An arginine on a strand of the target, a bacterial YdeI/OmpD-associated family protein, lay at the center of this site, where both chains of an antibody Fv closed around it. Every structure and every judgment about binding described here came from computation, and none from experiment.

Target sequence: MTDLGDNLAVWHGASESVEGVPAIRAEHVQAWRDWLSANSYTVPEIWLIIHDRGAGTPSVGFHDAIEHALCFGWVDSRAVRRDHDSVYVAFAPRHPSTVWGPASRRRAERMIEAGLMRPPGQHLIDQARAAGTWEAPKDARARS

Starting Fv: VH: QVQLKESGPGLVAPSQSLSITCTVSGFSLTDYIVNWVRQPPGKGLEWLGMIFPNGRTYYNSALKSRLSISKDNSKSQVFLKMNSLHTDDTARYYCARELELNFDYWGQGTTLTVSS VL: DIQMTQSPASLSASVGETVTITCRASGNVYYFLAWYQQKQGKSPQLLVYYTSNLADGVPSRFSGSGSGTQYSLKINSLQPEDFGSYYCQHSYKLPLTFGGGTKLEIK

Computed backbone of the complex, before any changes:
């Protein structure tokens, strides 16, 4: 059982939690990437606090958060409302057997082309290609 | 067994005030957001507002000046109040529990008719 | 405020057919999109949340998809119990808004 509280000190700076899972802020893309680089191998799940663009609070945007999580083999899974202009979004490692949908494939291709893909993300892509789950049938259900 | 049940006056005159009570069971109001939604006859759904576990409220801005949402955690009740009623406020009024941004349980709704 | 435009407003189809209902948002809702089914005289029921996750007990003939501002609900192999109204709803930011609804009638 993995303990996600601040006492484990896997990531310094978590001050909120949702259902016992730490919640963190990332003011911009590099802050999110830094957290992922340091923690994505060992932490089973985190809540990322995302503010709406018009809220006035610096925050990595949801689109950017998903793209960069993918680079580290992580995916968004669920969300909980924080207040009127922010949400908590759960991120966790993508399961290796999860089928890739068109949006996830395009996202992965963009990240590879931009030189932003990291080994954990690339490994999941390679596994999906080898297992035949990279190019799912047109009507197959896929998680983004 | 999660349940929500709305109760209200049924028929109200214009310019009067409305009070609807949502009684919940199977969960605690200290753990879940509750939302209010209405549906005019033959029309779609309109979100009215919400109340957080800690009592904080947010409202549809179009109706904010006339709406008030409150709750009594110990009685498992959420209250919707609306002032200055118009005939356009005629609708079925629902309360719904929010889980992970979605309304997973709805009450049966109560009909409000605003008529002279 | 984000407006949800749902189409078609009404739809007739036969048992066994496949239909698709679409929902367009006036701004990005980032997968925070749900679908509700409302049978005549009943309360809405959650069908799909977070774009593509089926709520408990929902048959696999229902599927949701989409991204950005464009989202769809697909119903394969329609059954008699599927008739009623369908609403999309975004939950990205307040105010929460619903699409105008699609009334699905079985021929």
């Amino acid at each position: 059982m993995t303990d996600l509280g601040d006492n484990l000190a896997v990531w310094h700076g978590a001050s909120e939690s949702v259902e016992g899972v730490p919640a963190i802020r990332a003011e911009h893309v590099q802050a999110w990437r830094d957290w992922l680089s340091a923690n994505s191998y060992t932490v089973p799940e985190i809540w990322l606090i995302i503010h709406d663009r018009g809220a006035g609070t610096p925050s990595v945007g949801f689109h950017d958060a998903i793209e960069h999580a993918l680079c580290f083999g992580w995916v968004d899974s669920r969300a909980v409302r924080r207040d009127h202009d922010s949400v908590y979004v759960a991120f966790a490692p993508r399961h290796p057997s999860t089928v890739w949908g068109p949006a996830s494939r395009r996202r992965a291709e963009r990240m590879i082309e931009a030189g932003l893909m990291r080994p954990p993300g690339q490994h999941l892509i390679d596994q999906a290609r080898a297992a035949g789950t990279w190019e799912a049938p047109k009507d197959a259900r896929a998680r983004s | 067994q999660v349940q929500l049940k709305e109760s209200g006056p049924g028929l109200v005159a214009p310019s009067q005030s409305l009070s609807i009570t949502c009684t919940v069971s199977g969960f605690s109001l200290t753990d879940y957001i509750v939302n209010w939604v209405r549906q005019p006859p033959g029309k779609g759904l309109e979100w009215l507002g919400m109340i957080f576990p800690n009592g904080r409220t947010y409202y549809n801005s179009a109706l904010k000046s006339r709406l008030s949402i409150s709750k009594d955690n110990s009685k498992s009740q959420v209250f919707l109040k609306m002032n200055s009623l118009h005939t356009d406020d005629t609708a079925r009024y629902y309360c719904a529990r929010e889980l992970e941004l979605n309304f997973d349980y709805w009450g049966q709704g109560t009909t409000l008719t605003v008529s002279s | 405020d984000i407006q949800m435009t749902q189409s078609p407003a009404s739809l007739s189809a036969s048992v066994g057919e496949t239909v698709t209902i679409t929902c367009r948002a006036s701004g990005n809702v980032y997968y925070f999109l749900a679908w509700y089914q409302q049978k005549q005289g009943k309360s809405p029921q959650l069908l799909v949340y977070y774009t593509s996750n089926l709520a408990d007990g929902v048959p696999s003939r229902f599927s949701g998809s989409g991204s950005g501002t464009q989202y769809s609900l697909k119903i394969n192999s329609l059954q008699p119990e599927d008739f009623g109204s369908y609403y999309c709803q975004h939950s990205y930011k307040l105010p929460l808004t619903f699409g105008g609804g699609t009334k699905l009638e079985i021929k």

Residues were numbered sequentially along each chain, not by an antibody convention, and binder residues are labeled heavy or light. In the starting model the central arginine, target Arg81, formed a salt bridge with heavy Glu98 and a hydrogen bond with the backbone of light Ser91. Heavy Met50, Phe52 and Leu101 and light Leu94 packed around it. Nearby, light-chain aromatic rings gathered at Phe62 on a target helix, while light Tyr92 and Lys93 met Asp52 in a target loop. Each mutant was compared with the parent, meaning the best design up to that point.

## Mutant 1: light L94Y

Light Leu94, in CDR-L3, rested against target Arg81 and His84. Its replacement by tyrosine was predicted to destabilize the complex severely, and the parent was kept. The mutant could not be placed reliably on the target, so its contacts were unknown. A long, rigid ring may have fitted poorly where the compact leucine had been.

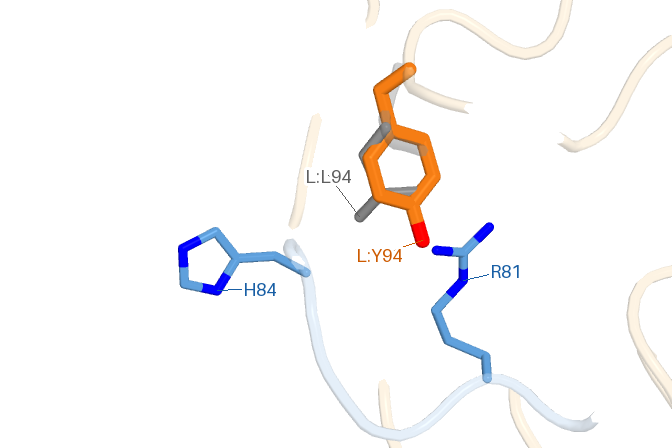
Light L94Y beside target Arg81 and His84, with the old side chain in gray, the new one in orange and target residues in blue. In every panel, a dashed line is a polar contact in that particular model; some don't hold up in repeat predictions, and the text doesn't count them.

## Mutant 2: heavy E100Y

Tyrosine replaced heavy Glu100 in CDR-H3, which formed a salt bridge with target Arg78 but also sat near the like charge of target Glu19. Predicted binding was essentially unchanged, and the replacement was not carried forward.

The tyrosine hydrogen-bonded to target Glu19 and lay against Glu19, Arg78 and Val80. Elsewhere, heavy Ile33 met target Arg81, heavy Phe52 met target Asp83, and light Asn53 bonded to the backbone of target Ser77. However, light Tyr92 and Lys93 lost their polar links to target Asp52. Gains and losses plausibly canceled.

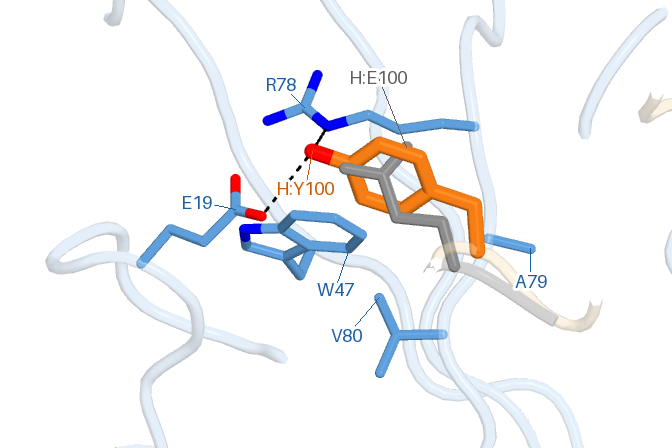
Heavy E100Y with target Glu19, Trp47, Arg78, Ala79 and Val80.

## Mutant 3: heavy E100W

The same heavy Glu100, paired with target Arg78, was changed to tryptophan. The result was a large predicted loss, so glutamate stayed. No dependable arrangement of the complex emerged. Since tyrosine had been tolerated, removal of the charge seemed an insufficient explanation, and the wider indole may have been hard to accommodate.

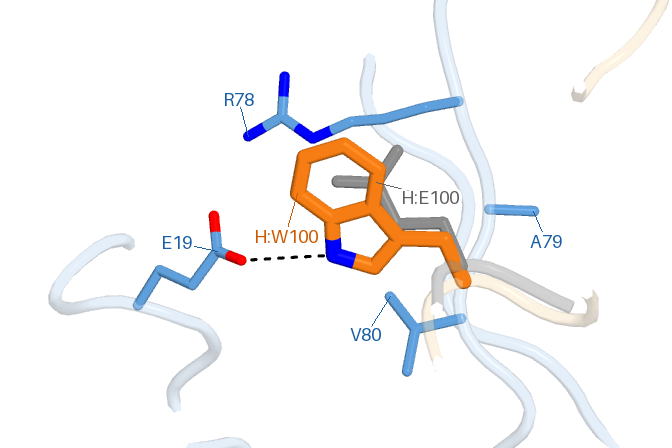
Heavy E100W with target Glu19, Arg78, Ala79 and Val80.

## Mutant 4: heavy Y58R

Heavy Tyr58, in CDR-H2, leaned on His84 in a target loop. Arginine in its place was expected to hurt binding badly and was discarded. The model left the binding orientation uncertain. A flexible, charged chain was probably a poor substitute for a flat ring against the histidine.

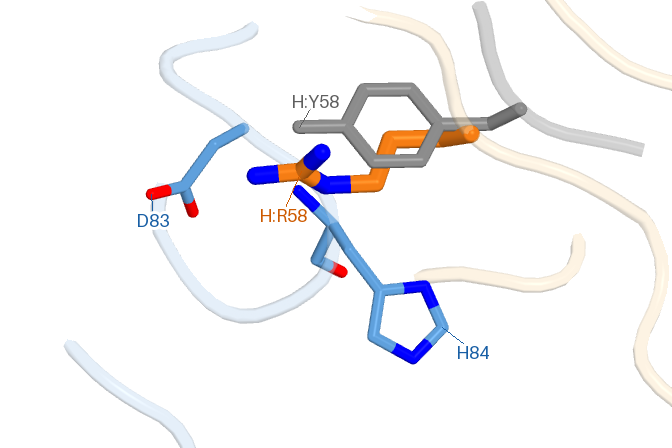
Heavy Y58R near target Asp83 and His84.

## Mutant 5: light L94E

Glutamate replaced light Leu94, the nonpolar neighbor of target Arg81 and His84. Predicted binding was sharply reduced, and leucine was retained. There was no trustworthy structure to inspect. An acid beside an arginine can look attractive, but target Arg81 already had heavy Glu98 as a partner, and target Asp83 and Asp85 lay close by. Together with L94Y, this suggested a preference for a modestly sized hydrophobic side chain.

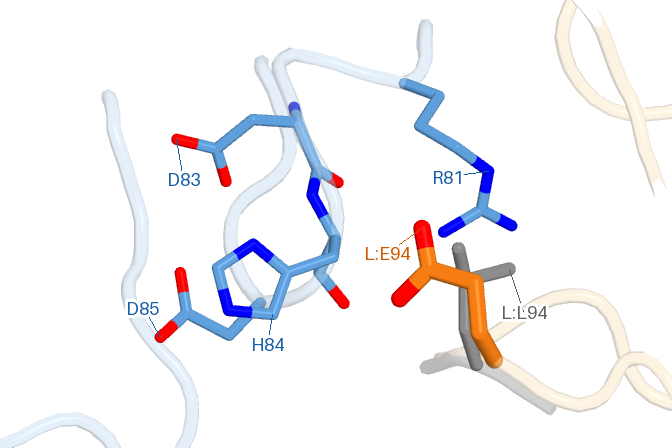
Light L94E, laid onto the parent's pose, with target Arg81, Asp83, His84 and Asp85.

## Mutant 6: heavy I33W

Heavy Ile33, in CDR-H1, only grazed target Arg81. Exchanging it for tryptophan was predicted to diminish binding greatly, and the parent stood. The mutant settled into no convincing position. A glancing contact need not imply spare room, and the indole may have crowded the residues surrounding the arginine.

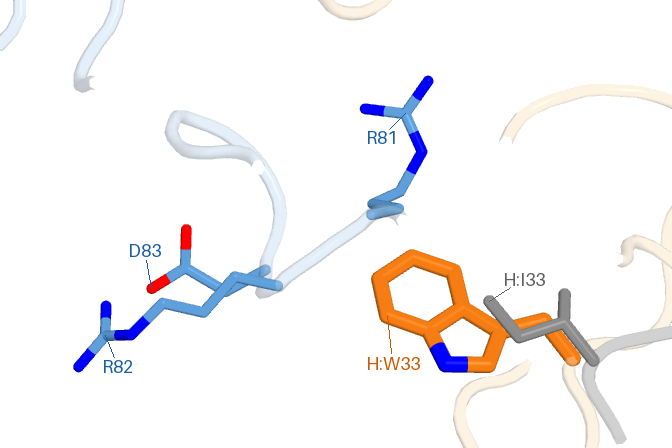
Heavy I33W near target Arg81, Arg82 and Asp83.

## Mutant 7: heavy Y58Q

Glutamine took the place of heavy Tyr58, whose ring lay against target His84. A steep predicted loss followed, so tyrosine remained. The modeled complex was too uncertain to yield contacts. With charged and neutral replacements faring alike, the missing ring was the likeliest common cause.

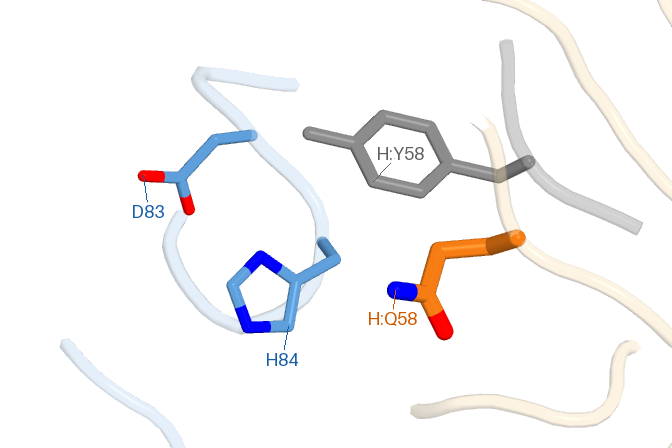
Heavy Y58Q near target Asp83 and His84.

## Mutant 8: heavy F103L

Heavy Phe103, in CDR-H3, had no persistent contact with the target. Its replacement by leucine was predicted to stabilize the complex, and this mutant became the parent. Leucine made no lasting contact either, so the contacts did not explain the gain. An indirect effect on the loop's shape or on packing between the heavy and light chains was possible.

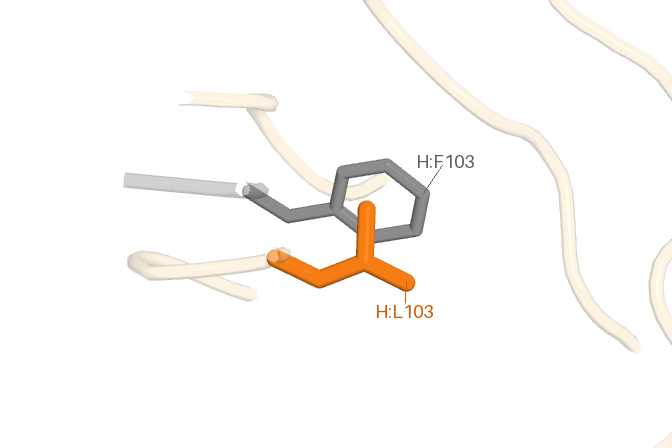
Heavy F103L, with no target residue close enough to be drawn.

## Mutant 9: heavy E100Y

In the parent carrying heavy Leu103, tyrosine replaced heavy Glu100, which still formed its salt bridge with target Arg78. Predicted binding was reduced, and the replacement was dropped.

Tyrosine again hydrogen-bonded to target Glu19 and touched Glu19, Arg78 and Val80, while light Tyr31 gained contact with target Ile66. However, heavy Leu101 parted from target Val87, light Lys93 stopped packing against target Asp52, and light Leu94 drew away from target Arg81. These distant losses may have outweighed what the ring added.

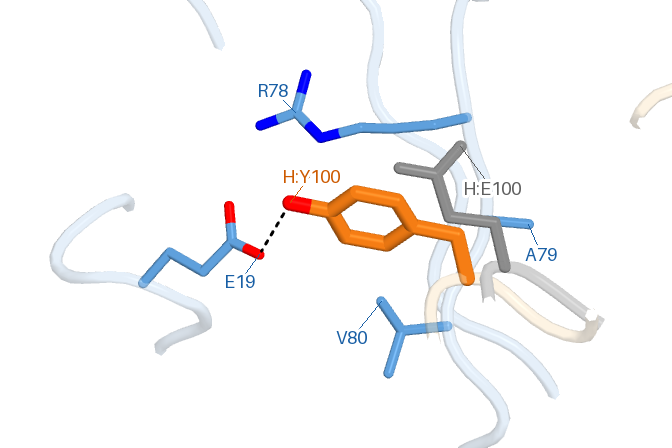
Heavy E100Y beside target Glu19, Arg78, Ala79 and Val80.

## Mutant 10: light Y50F

Light Tyr50, in CDR-L2, packed against target Phe62 and hydrogen-bonded to target Asp76. Phenylalanine, which lacks only the hydroxyl, was substituted. It was predicted to boost binding and joined heavy F103L in the parent.

The ring kept its contact with target Phe62 and also reached target Arg143, while light Tyr30 came against target His63. The lost hydrogen bond was apparently dispensable. A hydroxyl must shed water to enter an interface, and this one may not have repaid that cost.

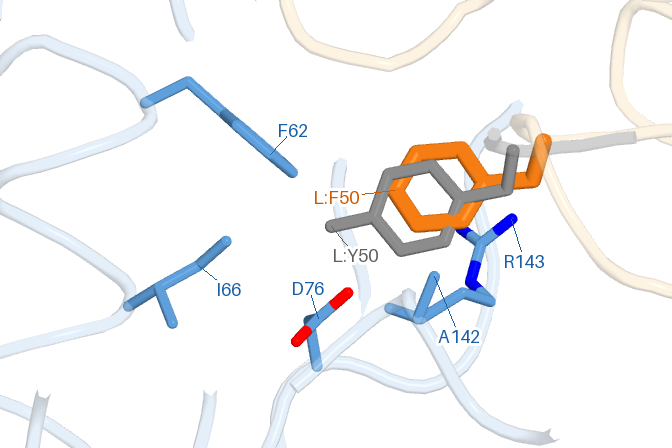
Light Y50F with target Phe62, Ile66, Asp76, Ala142 and Arg143.

## Mutant 11: heavy E100Y

With heavy Leu103 and light Phe50 in place, heavy Glu100, the salt-bridge partner of target Arg78, was again changed to tyrosine. Predicted binding stayed about level, and the parent kept its glutamate.

The tyrosine now hydrogen-bonded to both target Glu19 and Arg78 and packed against them and Val80. These contacts seemed merely to compensate for the salt bridge. Across three parents, a broader footprint at this position had brought no predicted advantage.

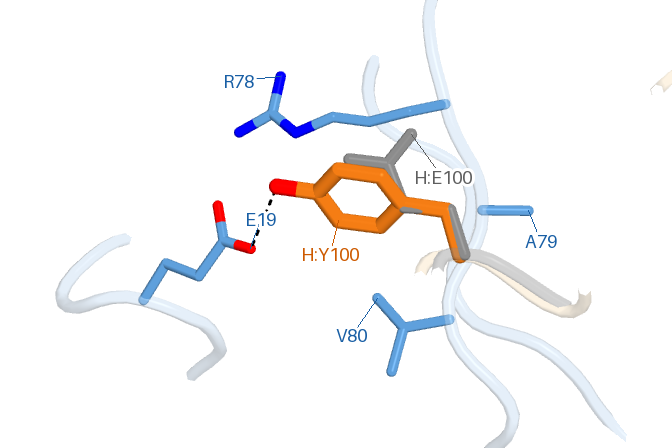
Heavy E100Y among target Glu19, Arg78, Ala79 and Val80.

## Mutant 12: light Y92W

Light Tyr92, in CDR-L3, touched target Asp52 and formed a hydrogen bond with it. Replacing it with tryptophan produced a predicted gain, and the mutant became the parent.

Tryptophan preserved both interactions with target Asp52 and extended to target Phe62 and Val87. An indole combines a hydrogen-bond donor with a broad nonpolar face, which probably suited a spot where an acidic loop residue bordered a hydrophobic patch.

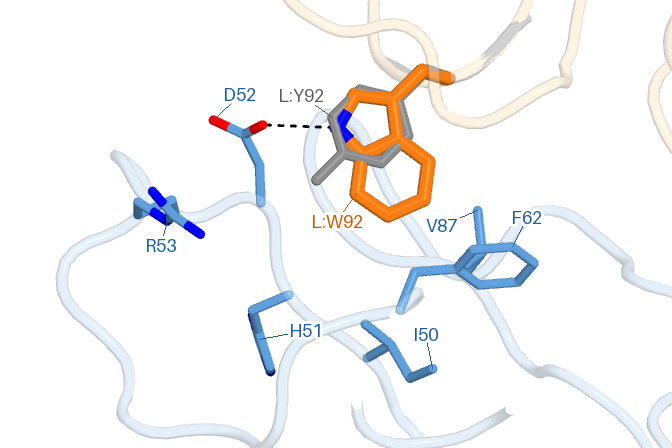
Light Y92W with target Ile50, His51, Asp52, Arg53, Phe62 and Val87.

## Mutant 13: light W92L

Leucine replaced light Trp92, which spanned target Asp52, Phe62 and Val87. This was predicted to destabilize the complex markedly, and tryptophan was kept.

Leucine held on to target Val87 alone. Heavy Ile33 and Leu101 gained contact with target Arg81 and Val87, respectively, while light Tyr31 lost target His63. Hydrophobicity was apparently insufficient without the reach and hydrogen bond of the larger side chain.

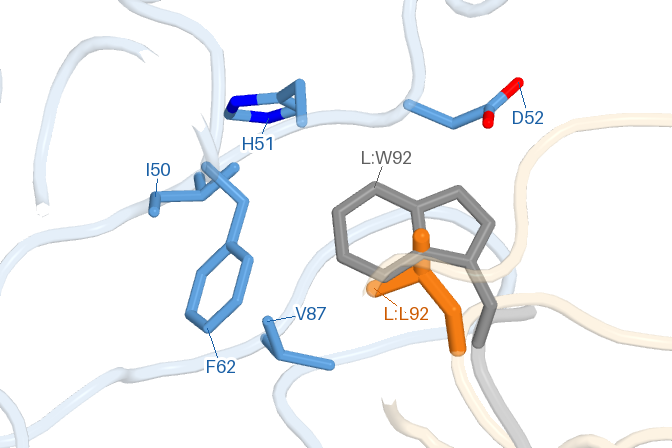
Light W92L with target Ile50, His51, Asp52, Phe62 and Val87.

## Mutant 14: light K93P

Light Lys93, in CDR-L3, lay against target Asp52 and formed a salt bridge with it. Proline here was expected to hurt binding severely and was not adopted. The prediction offered no reliable placement. Proline removed the positive charge and also restricted the backbone between light Trp92 and Leu94, and either effect could have been responsible.

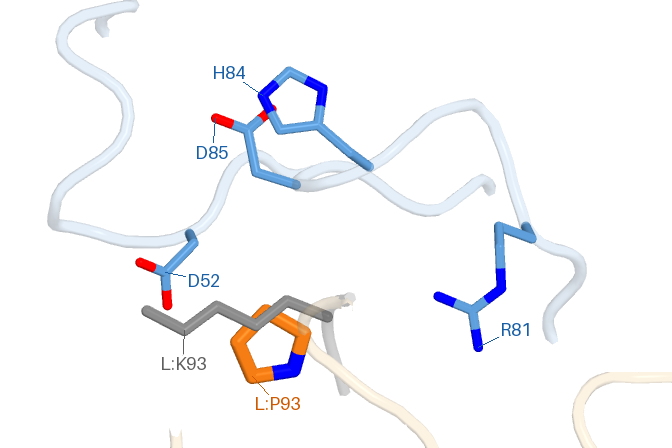
Light K93P, laid onto the parent's pose, with target Asp52, Arg81, His84 and Asp85.

## Mutant 15: light W92T

Light Trp92, bonded to target Asp52 and packed against target Phe62 and Val87, was changed to threonine. The predicted loss was large, leaving the parent in place.

Threonine scarcely brushed target Val87, although heavy Leu101 gained contact with that residue. The side chain was probably too short to bring its hydroxyl to target Asp52. The residues tried here pointed to a need for both aromatic reach and a hydrogen-bond donor.

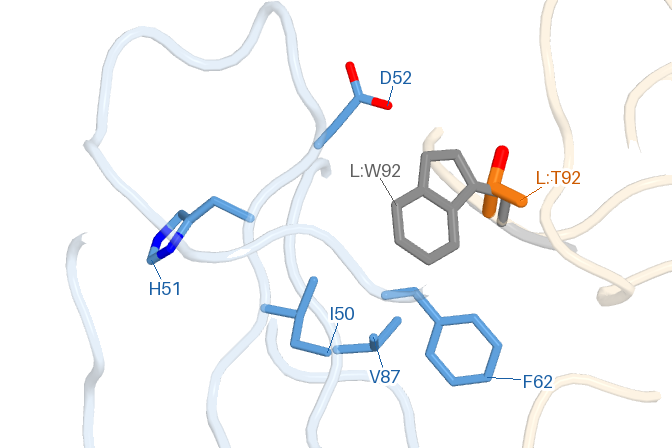
Light W92T with target Ile50, His51, Asp52, Phe62 and Val87.

## The resulting design and the target's preferences

The best design was mutant 12, which carried heavy F103L, light Y50F and light Y92W. Its predicted binding was greatly improved over the start, and its interface was modeled with confidence.

Final Fv: VH: QVQLKESGPGLVAPSQSLSITCTVSGFSLTDYIVNWVRQPPGKGLEWLGMIFPNGRTYYNSALKSRLSISKDNSKSQVFLKMNSLHTDDTARYYCARELELNLDYWGQGTTLTVSS VL: DIQMTQSPASLSASVGETVTITCRASGNVYYFLAWYQQKQGKSPQLLVYFTSNLADGVPSRFSGSGSGTQYSLKINSLQPEDFGSYYCQHSWKLPLTFGGGTKLEIK

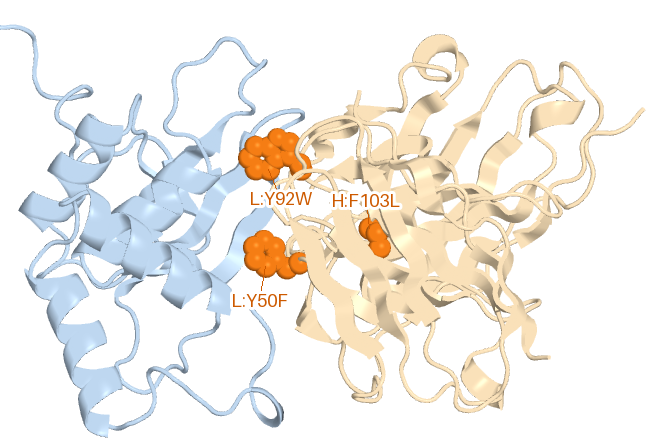
The whole final complex, with the target in pale blue, the binder in pale orange and side chains that differ from the start as orange spheres.

The predictions favored a binder that enclosed target Arg81, with an acid at heavy 98, the backbone of light 91, and nonpolar side chains at heavy 50, 52 and 101, although those positions were never varied. Beside them, the predictions preferred leucine at light 94 and a tyrosine ring at heavy 58 against target His84. Around target Phe62 and Asp52, they favored phenylalanine at light 50, a large aromatic donor such as tryptophan at light 92, and lysine at light 93. Glutamate at heavy 100, facing target Arg78, did at least as well as tyrosine, and leucine was preferred to phenylalanine at heavy 103, away from the target.

The choices to avoid, by these predictions, were tryptophan at heavy 33 or 100, tyrosine or glutamate at light 94, flexible polar side chains at heavy 58, small side chains at light 92, and proline at light 93.